Interviewer: The target is the CRISPR-associated exonuclease Cas4 from Cyanobacteriota.

Target sequence: MQDDYLPLAYLNAWEYCPRRFYLEYQLGEMADNEHIILGRHLHRVVDDEGQQYDGDILTRRHQWVWSDRLRVKGVIDLVEQQGDQLIPVEFKKGAMGRHLSDHFQLCAAGLCLEERTQQPITHGEIFYHSNRRRQHVPFTPELRQATEDAILAAHDSLNAPIPKPITNKRKCQACSLQGICLPFEVNLLRETT

Starting minibinder: QKKKKIKKLVVEILEKKFGDKADVVEKFFKKQFQIGDGGTASNEEAAIIALDILKDFPEEERKQVKKHLFALFFLMKEFLQ

Backbone model:
């Protein structure tokens, strides 16, 4: 199944590093092909979408969304309905920090939700499980524009040569894809050629 | 000559990084070139080649070997087309 819609989760990787985004996208396609080749049951395609009330708040779990305009798709962990407002909520296991990448992912989810429901989605929330903090994220015009710009750039990068590794050694040493990305080895090869 | 130098450097990097898997690197190179005319295999073709190679390894080693094969695949794609 090949479409050009970007999974929302990959926008986090784009903000971290364009090369990381590129590799994660390619690895995702290769994993999908492996399941088809092996004839394995796909992990549940039918999700566990559901609705329930928590007090006066209607919630929807694992809400599928997409944007035909932006060509992105994904699943929102939770959508809360508070009166006339729908609020996308994402759960993160880490601690709250400077998470611009989480804001891009959340805002992109909000843009998808606007397109699906045809109503304004003015903010989202991130719940950080490890310290039980809730972050309010307004979807300002600036964040919306930056999110759309990131989505377009990410799409464009998939039609261009693999992005070069960044030169920030500390960031690469912390990167979980270092073993496939080989940023230090690739930079050496690029200098030799 | 340039491609030959790059191939040698890629093999050296993989041997240094991943140990004694030089024969796996060579096998992957050969299969890639058999499928791709002057280029690299597609993601689908690379998955097929990787699964075929993994059959030769015990189950407990396959995750690490697959990681090596994917690292090699992306190096080839970046530097050898």
């Amino acid at each position: 199944m090949q479409d050009d819609y970007l999974p929302l989760a990959y926008l986090n990787a784009w903000e971290y590093c364009p090369r990381r985004f590129y590799l994660e996208y390619q690895l995702g396609e290769m994993a999908d092909n492996e399941h088809i080749i092996l004839g394995r049951h796909l992990h549940r395609v039918v999700d566990d979408e559901g609705q329930q009330y928590d007090g006066d708040i209607l919630t929807r779990r694992h809400q599928w969304v997409w944007s035909d305009r932006l060509r992105v798709k994904g699943v929102i962990d939770l959508v809360e309905q508070q009166g006339d407002q729908l609020i996308p909520v994402e759960f993160k296991k880490g601690a709250m920090g400077r998470h611009l990448s989480d804001h891009f992912q959340l805002c992109a989810a909000g843009l998808c939700l606007e397109e699906r429901t045809q109503q304004p989605i003015t903010h989202g929330e991130i719940f950080y499980h490890s310290n039980r903090r809730r972050q309010h994220v307004p979807f300002t015009p600036e964040l919306r524009q930056a999110t759309e710009d990131a989505i377009l750039a990410a799409h464009d990068s998939l039609n261009a040569p693999i992005p070069k590794p960044i030169t920030n050694k500390r960031k690469c040493q912390a990167c979980s894809l270092q073993g496939i990305c080989l940023p230090f080895e690739v930079n050496l090869l690029r200098e030799t050629t | 000559q340039k491609k030959k130098k790059i191939k040698k450097l890629v093999v050296e990097i993989l041997e240094k990084k991943f140990g004694d898997k030089a024969d796996v690197v060579e096998k992957f190179f050969k299969k890639q070139f058999q499928i791709g005319d002057g280029g690299t295999a597609s993601n689908e073709e690379a998955a097929i080649i990787a699964l075929d190679i993994l059959k030769d390894f015990p189950e407990e080693e396959r995750k690490q070997v697959k990681k090596h094969l994917f690292a090699l695949f992306f190096l080839m794609k970046e530097f050898l087309q």

Designer: All structures and binding outcomes here are computed rather than measured.

Interviewer: Does F79V make the binder less effective?

Designer: Yes, predicted binding is weaker. In binder helix 4, F79 rests against target V186, L189 and R190, whereas valine only grazes L189. Binder L75 also loses target L182. The shorter side chain probably leaves this largely hydrophobic patch uncovered, and the starting design stays.

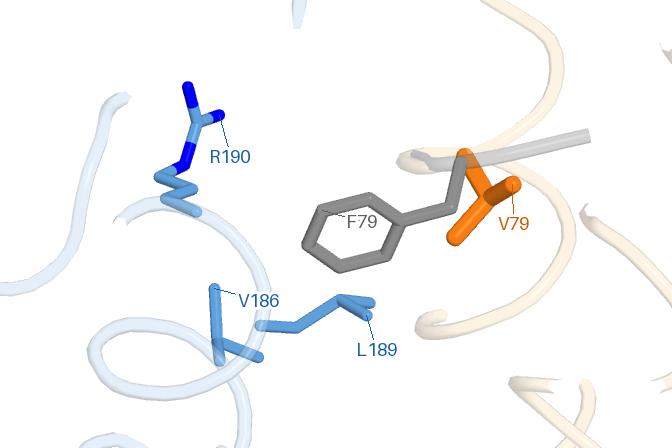
F79V beside target V186, L189 and R190, with the old side chain gray, the new one orange and target residues blue. Only one of the repeated predictions is pictured each time, with dashes for its possible hydrogen bonds; the discussion ignores those that don't recur across predictions.

Interviewer: Is L51D expected to keep, gain or lose binding?

Designer: Likely to keep it. In helix 3, leucine meets target E34, I37 and L38, while aspartate finds no lasting partner. Binder K66 loses its salt bridge to E34, but binder A47 gains target M30. These contacts may be dispensable. The substitution is not kept.

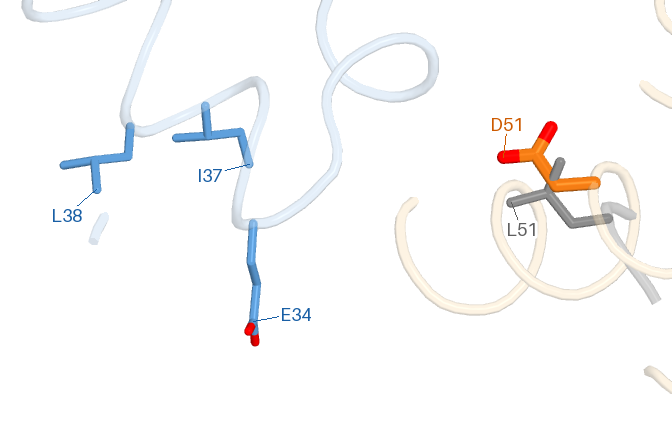
L51D beside target E34, I37 and L38.

Interviewer: Is combining V10I, F33L, N43A and E44K neutral?

Designer: No, it is predicted to help, and all four enter the running best. Binder position 10 still brushes target L189, and 33 stays off the interface. Alanine at 43 gives up a hydrogen bond to target Q26 and close contact with M30. Position 44 still meets target N33, and binder K77 gains target Y22. Lysine may suit the acidic surface near 44, but no substitution can be credited alone.

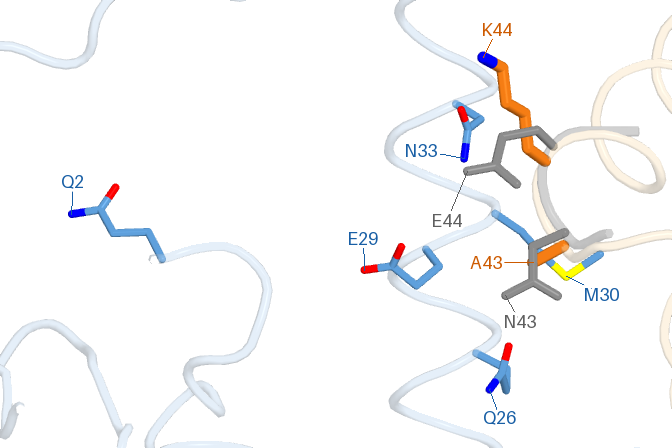
N43A and E44K with target Q26, E29, M30 and N33.

Interviewer: Does L9F weaken binding?

Designer: No, the variant is predicted to be equally effective. In helix 1, the ring keeps leucine's contact with target L189 and adds L188, while binder I13 loses L189. That looks like an even trade, and L9 stays.

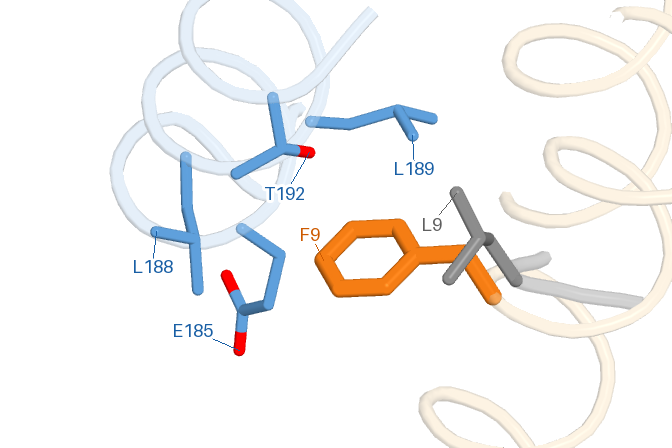
L9F near target L188 and L189.

Interviewer: What is expected from L51F, F70L and L75K together?

Designer: A large predicted loss, so they are dropped. In the running best, L51 contacts target E34 and I37, F70 contacts L27 and M30, and L75 contacts L182. The variant cannot be placed reliably. Putting lysine against a leucine could be costly, but the causes cannot be separated.

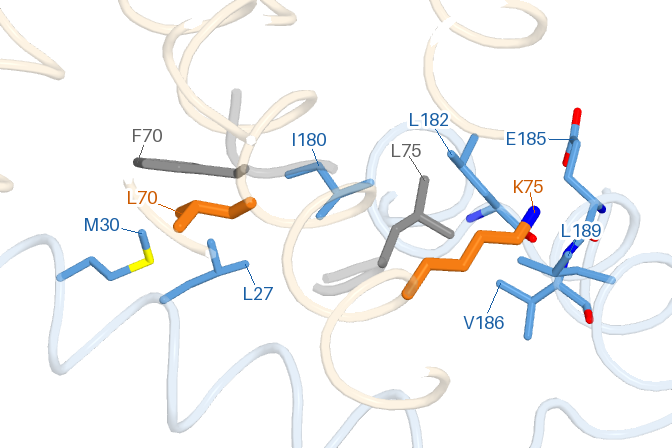
F70L and L75K laid onto the earlier design's pose, near target L27, M30 and L182.

Interviewer: Is A47G a neutral change?

Designer: No, it is modelled as beneficial and joins the running best. Alanine in helix 3 skims target M30, N33 and I37; glycine skims only M30. Binder A43 now settles against target Q26, and K44 forms a salt bridge with target E29, although binder K67, A71 and L75 loosen from target I180 and L182. Removing the methyl may let the helix sit differently.

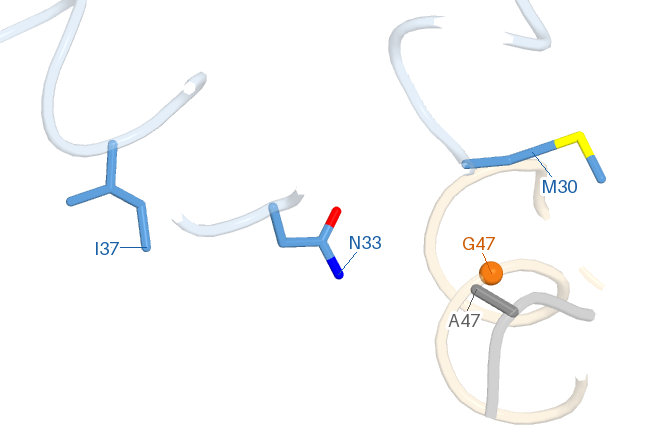
A47G beside target M30, N33 and I37.

Interviewer: Do I13E, K44H and A71V make the binder less effective?

Designer: Yes, far less in the prediction, and none is kept. Beforehand, I13 lies against target E185 and L189, K44 pairs with E29, and A71 sits lightly by G179, I180 and L182. No dependable pose emerges afterwards. Glutamate might repel E185, and mostly uncharged histidine might forfeit the salt bridge.

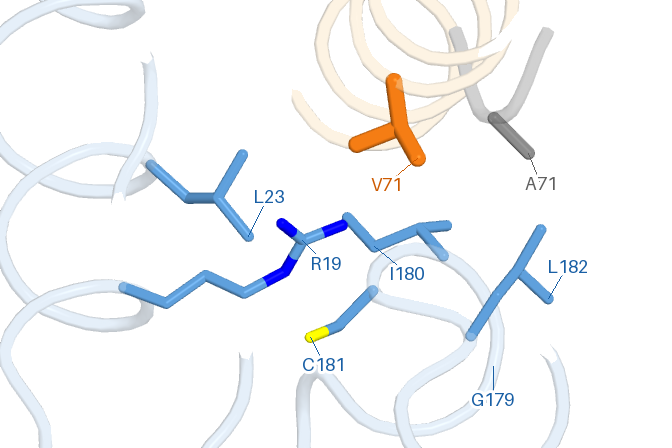
A71V near target G179, I180 and L182.

Interviewer: Should I6L keep, gain or lose binding?

Designer: It is likely to keep it. Both side chains contact target T193 from helix 1, suggesting that the branching matters little here. The running best is unchanged.

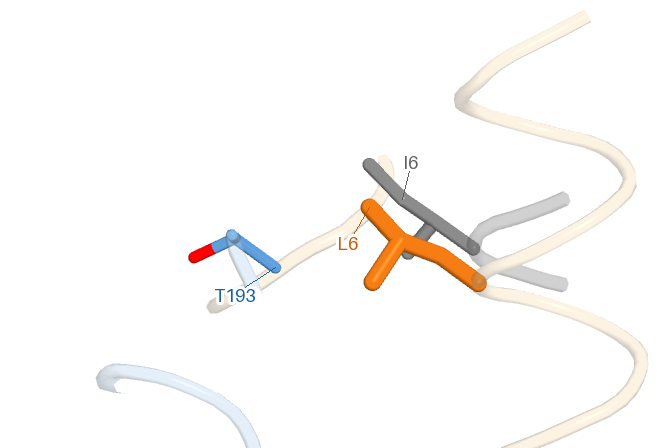
I6L beside target T193.

Interviewer: Is the set L9K, K17E, L75A and F79K neutral?

Designer: No, it is predicted to be very detrimental and is discarded. In the running best, L9 and F79 flank target L189, L75 brushes L182 and V186, and K17 forms a salt bridge with E185. The variant has no trustworthy placement. Plausibly, lysines cover the hydrophobic patch poorly and the new glutamate repels E185.

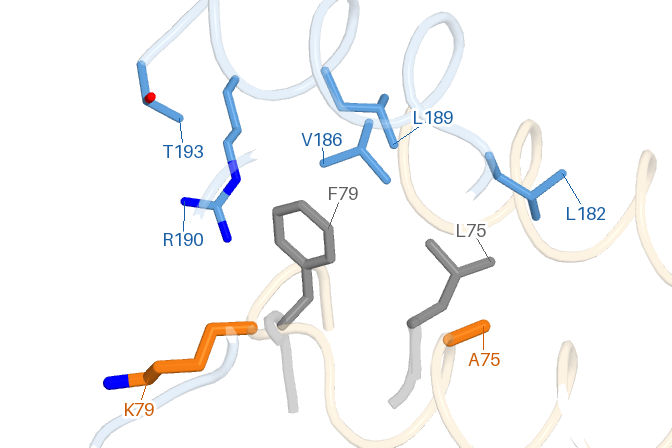
F79K and L75A near target L182, V186, L189 and R190.

Interviewer: Do L9M, F18K, I48V and F74L reduce binding?

Designer: Yes, sharply in the model, so the running best stands. Binder position 9 keeps target L189, 18 loses a faint touch on G179, and 48 still skims N33. In helix 4, F74 spans target L23, Q26, L27 and I180, but leucine reaches only the first two. Binder K67 gains target G179 and I180, while A43 loses Q26. Losing the ring at 74 is a plausible cause, though it is not isolated.

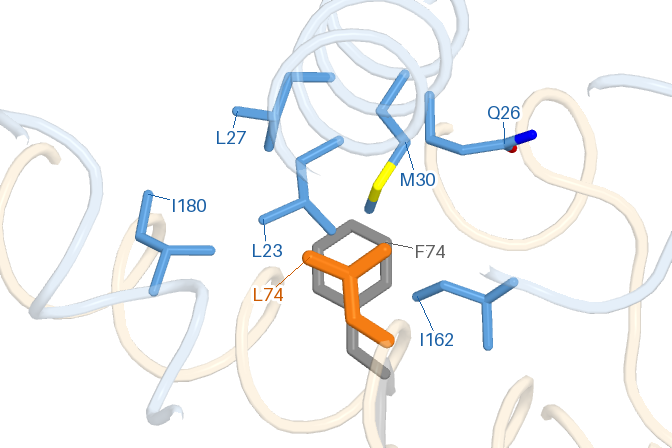
F74L among target L23, Q26, L27 and I180.

Interviewer: How should K44R, K67M and A71W fare?

Designer: They are likely to lose much binding, and are left behind. Arginine preserves the salt bridge to target E29, methionine sits closer against I180, and tryptophan contacts I180 and L182 and hydrogen-bonds to the G179 backbone. Elsewhere, binder K17, F70 and K77 lose target L182, I180 and Y22 respectively. The added bulk may displace its neighbours, but the contacts do not clearly explain so large a drop.

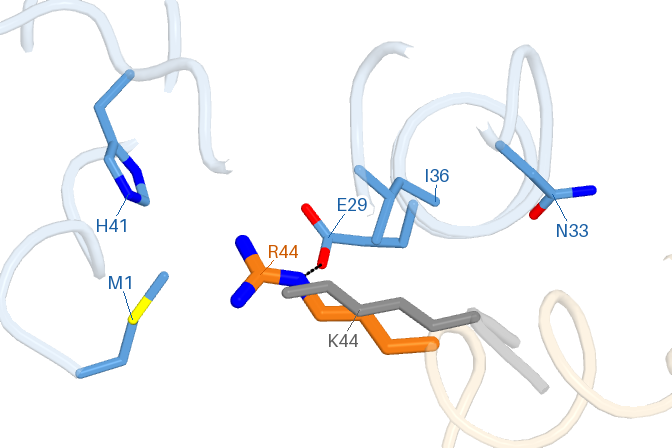
K44R near target E29 and N33.

Interviewer: Are L9R, I13M, A43Q and G47H neutral together?

Designer: Yes, about neutral in the prediction, and they are not adopted. Arginine trades target L189 for a hydrogen bond to T192, methionine adds L188, and glutamine loosens from Q26. Histidine reaches target M30, E34 and I37, hydrogen-bonding to E34. Binder K44, however, loses its salt bridge to E29. Gains and losses may cancel.

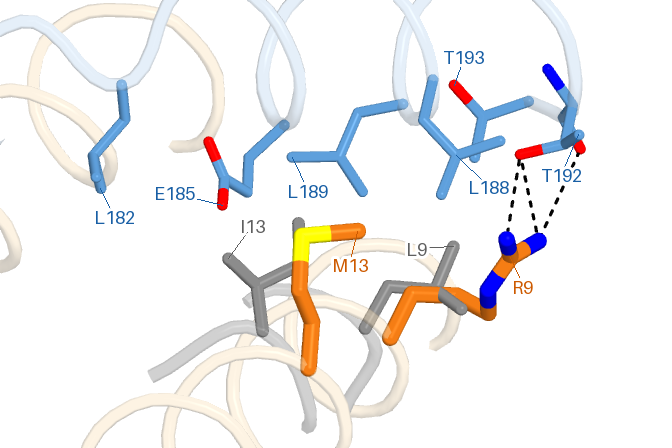
I13M and L9R near target L188, L189 and T192.

Interviewer: Does K2L make the binder less effective?

Designer: Yes, computed binding falls, so K2 stays. Neither side chain at the start of helix 1 holds a target contact, and binder K67 even gains target I180. The contacts do not explain this result.

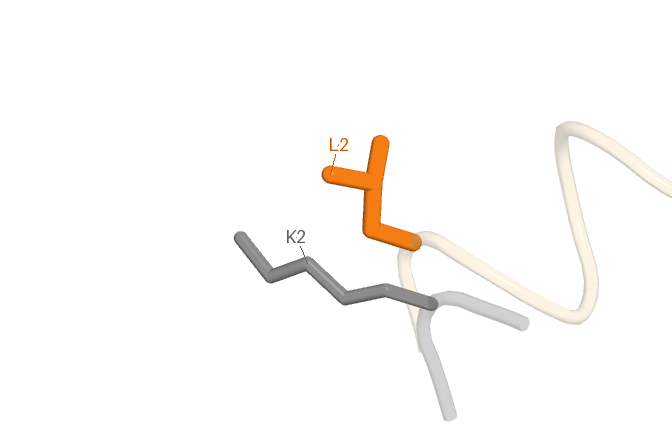
K2L, with no target residue close enough to be drawn.

Interviewer: Is F70L alone expected to keep, gain or lose binding?

Designer: Likely to lose it, and it is not kept. Both side chains meet target L27, M30 and I180 from helix 4. Leucine's branched shape may fit less well, but the unchanged partners leave the reason uncertain.

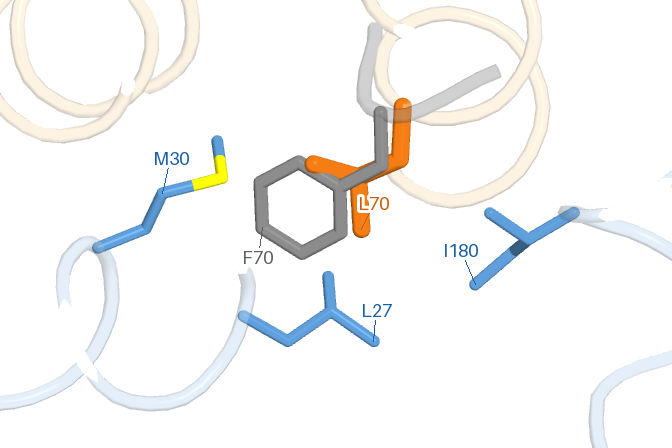
F70L beside target L27, M30 and I180.

Interviewer: Is combining Q32L, F70Q and F73Y neutral?

Designer: No, it is predicted to be beneficial and becomes the running best. Binder position 32, in helix 2, remains off the interface. Glutamine keeps target L27, M30 and I180, tyrosine keeps M30, and binder A43 gains target E29. Position 70 therefore seems not to require a ring, though which substitution helps is unresolved.

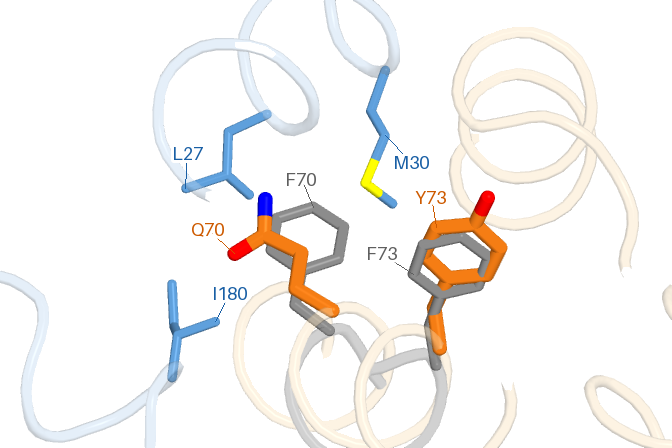
F70Q and F73Y with target L27, M30 and I180.

Interviewer: Do F18Y, G47D and F79A weaken binding?

Designer: Yes, greatly in the prediction, so they are dropped. Tyrosine gains a hydrogen bond to the target G179 backbone. Aspartate gains one to target N33 but brings its negative charge close to E34. Alanine abandons target V186, L189 and R190, echoing F79V, and binder K44 loses a salt bridge to target D32. Repulsion and lost packing probably outweigh the new bonds.

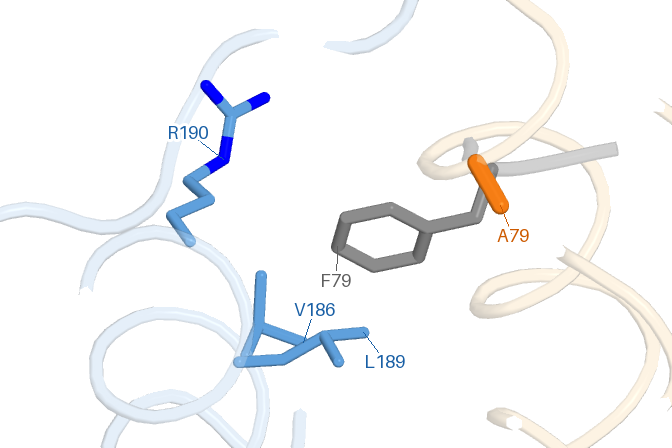
F79A beside target V186, L189 and R190.

Interviewer: Which design is best overall, and what does this target want?

Designer: The best carries V10I, Q32L, F33L, N43A, E44K, A47G, F70Q and F73Y. Its predicted binding is far better than the starting design's, with a confidently modelled interface.

Final sequence: QKKKKIKKLIVEILEKKFGDKADVVEKFFKKLLQIGDGGTASAKEAGIIALDILKDFPEEERKQVKKHLQALYFLMKEFLQ

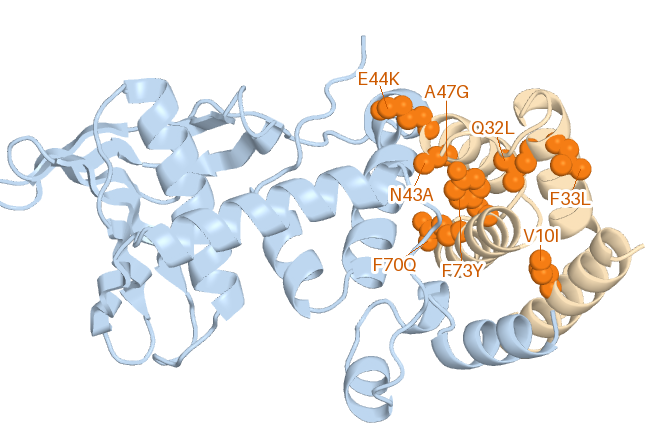
The whole final complex, target pale blue and binder pale orange, with side chains that differ from the start as orange spheres.

The predictions favor a large hydrophobic side chain at binder position 79, covering target V186, L189 and R190, and probably a ring at 74, spanning L23, Q26, L27 and I180. Around these, the best design pairs opposite charges: binder K17 with target E185, K44 with E29 and D32, K66 with E34, and E78 with R19 and R190.

In the binder, glycine is favored over alanine at 47, and glutamine at 70 works alongside Y73 and L32. Positions 6, 9 and 51 tolerate the single substitutions tried. The predictions discourage shrinking F79, leucine at 2 or 70 and, less certainly, acidic side chains at 13, 17 or 47, near the target's glutamates.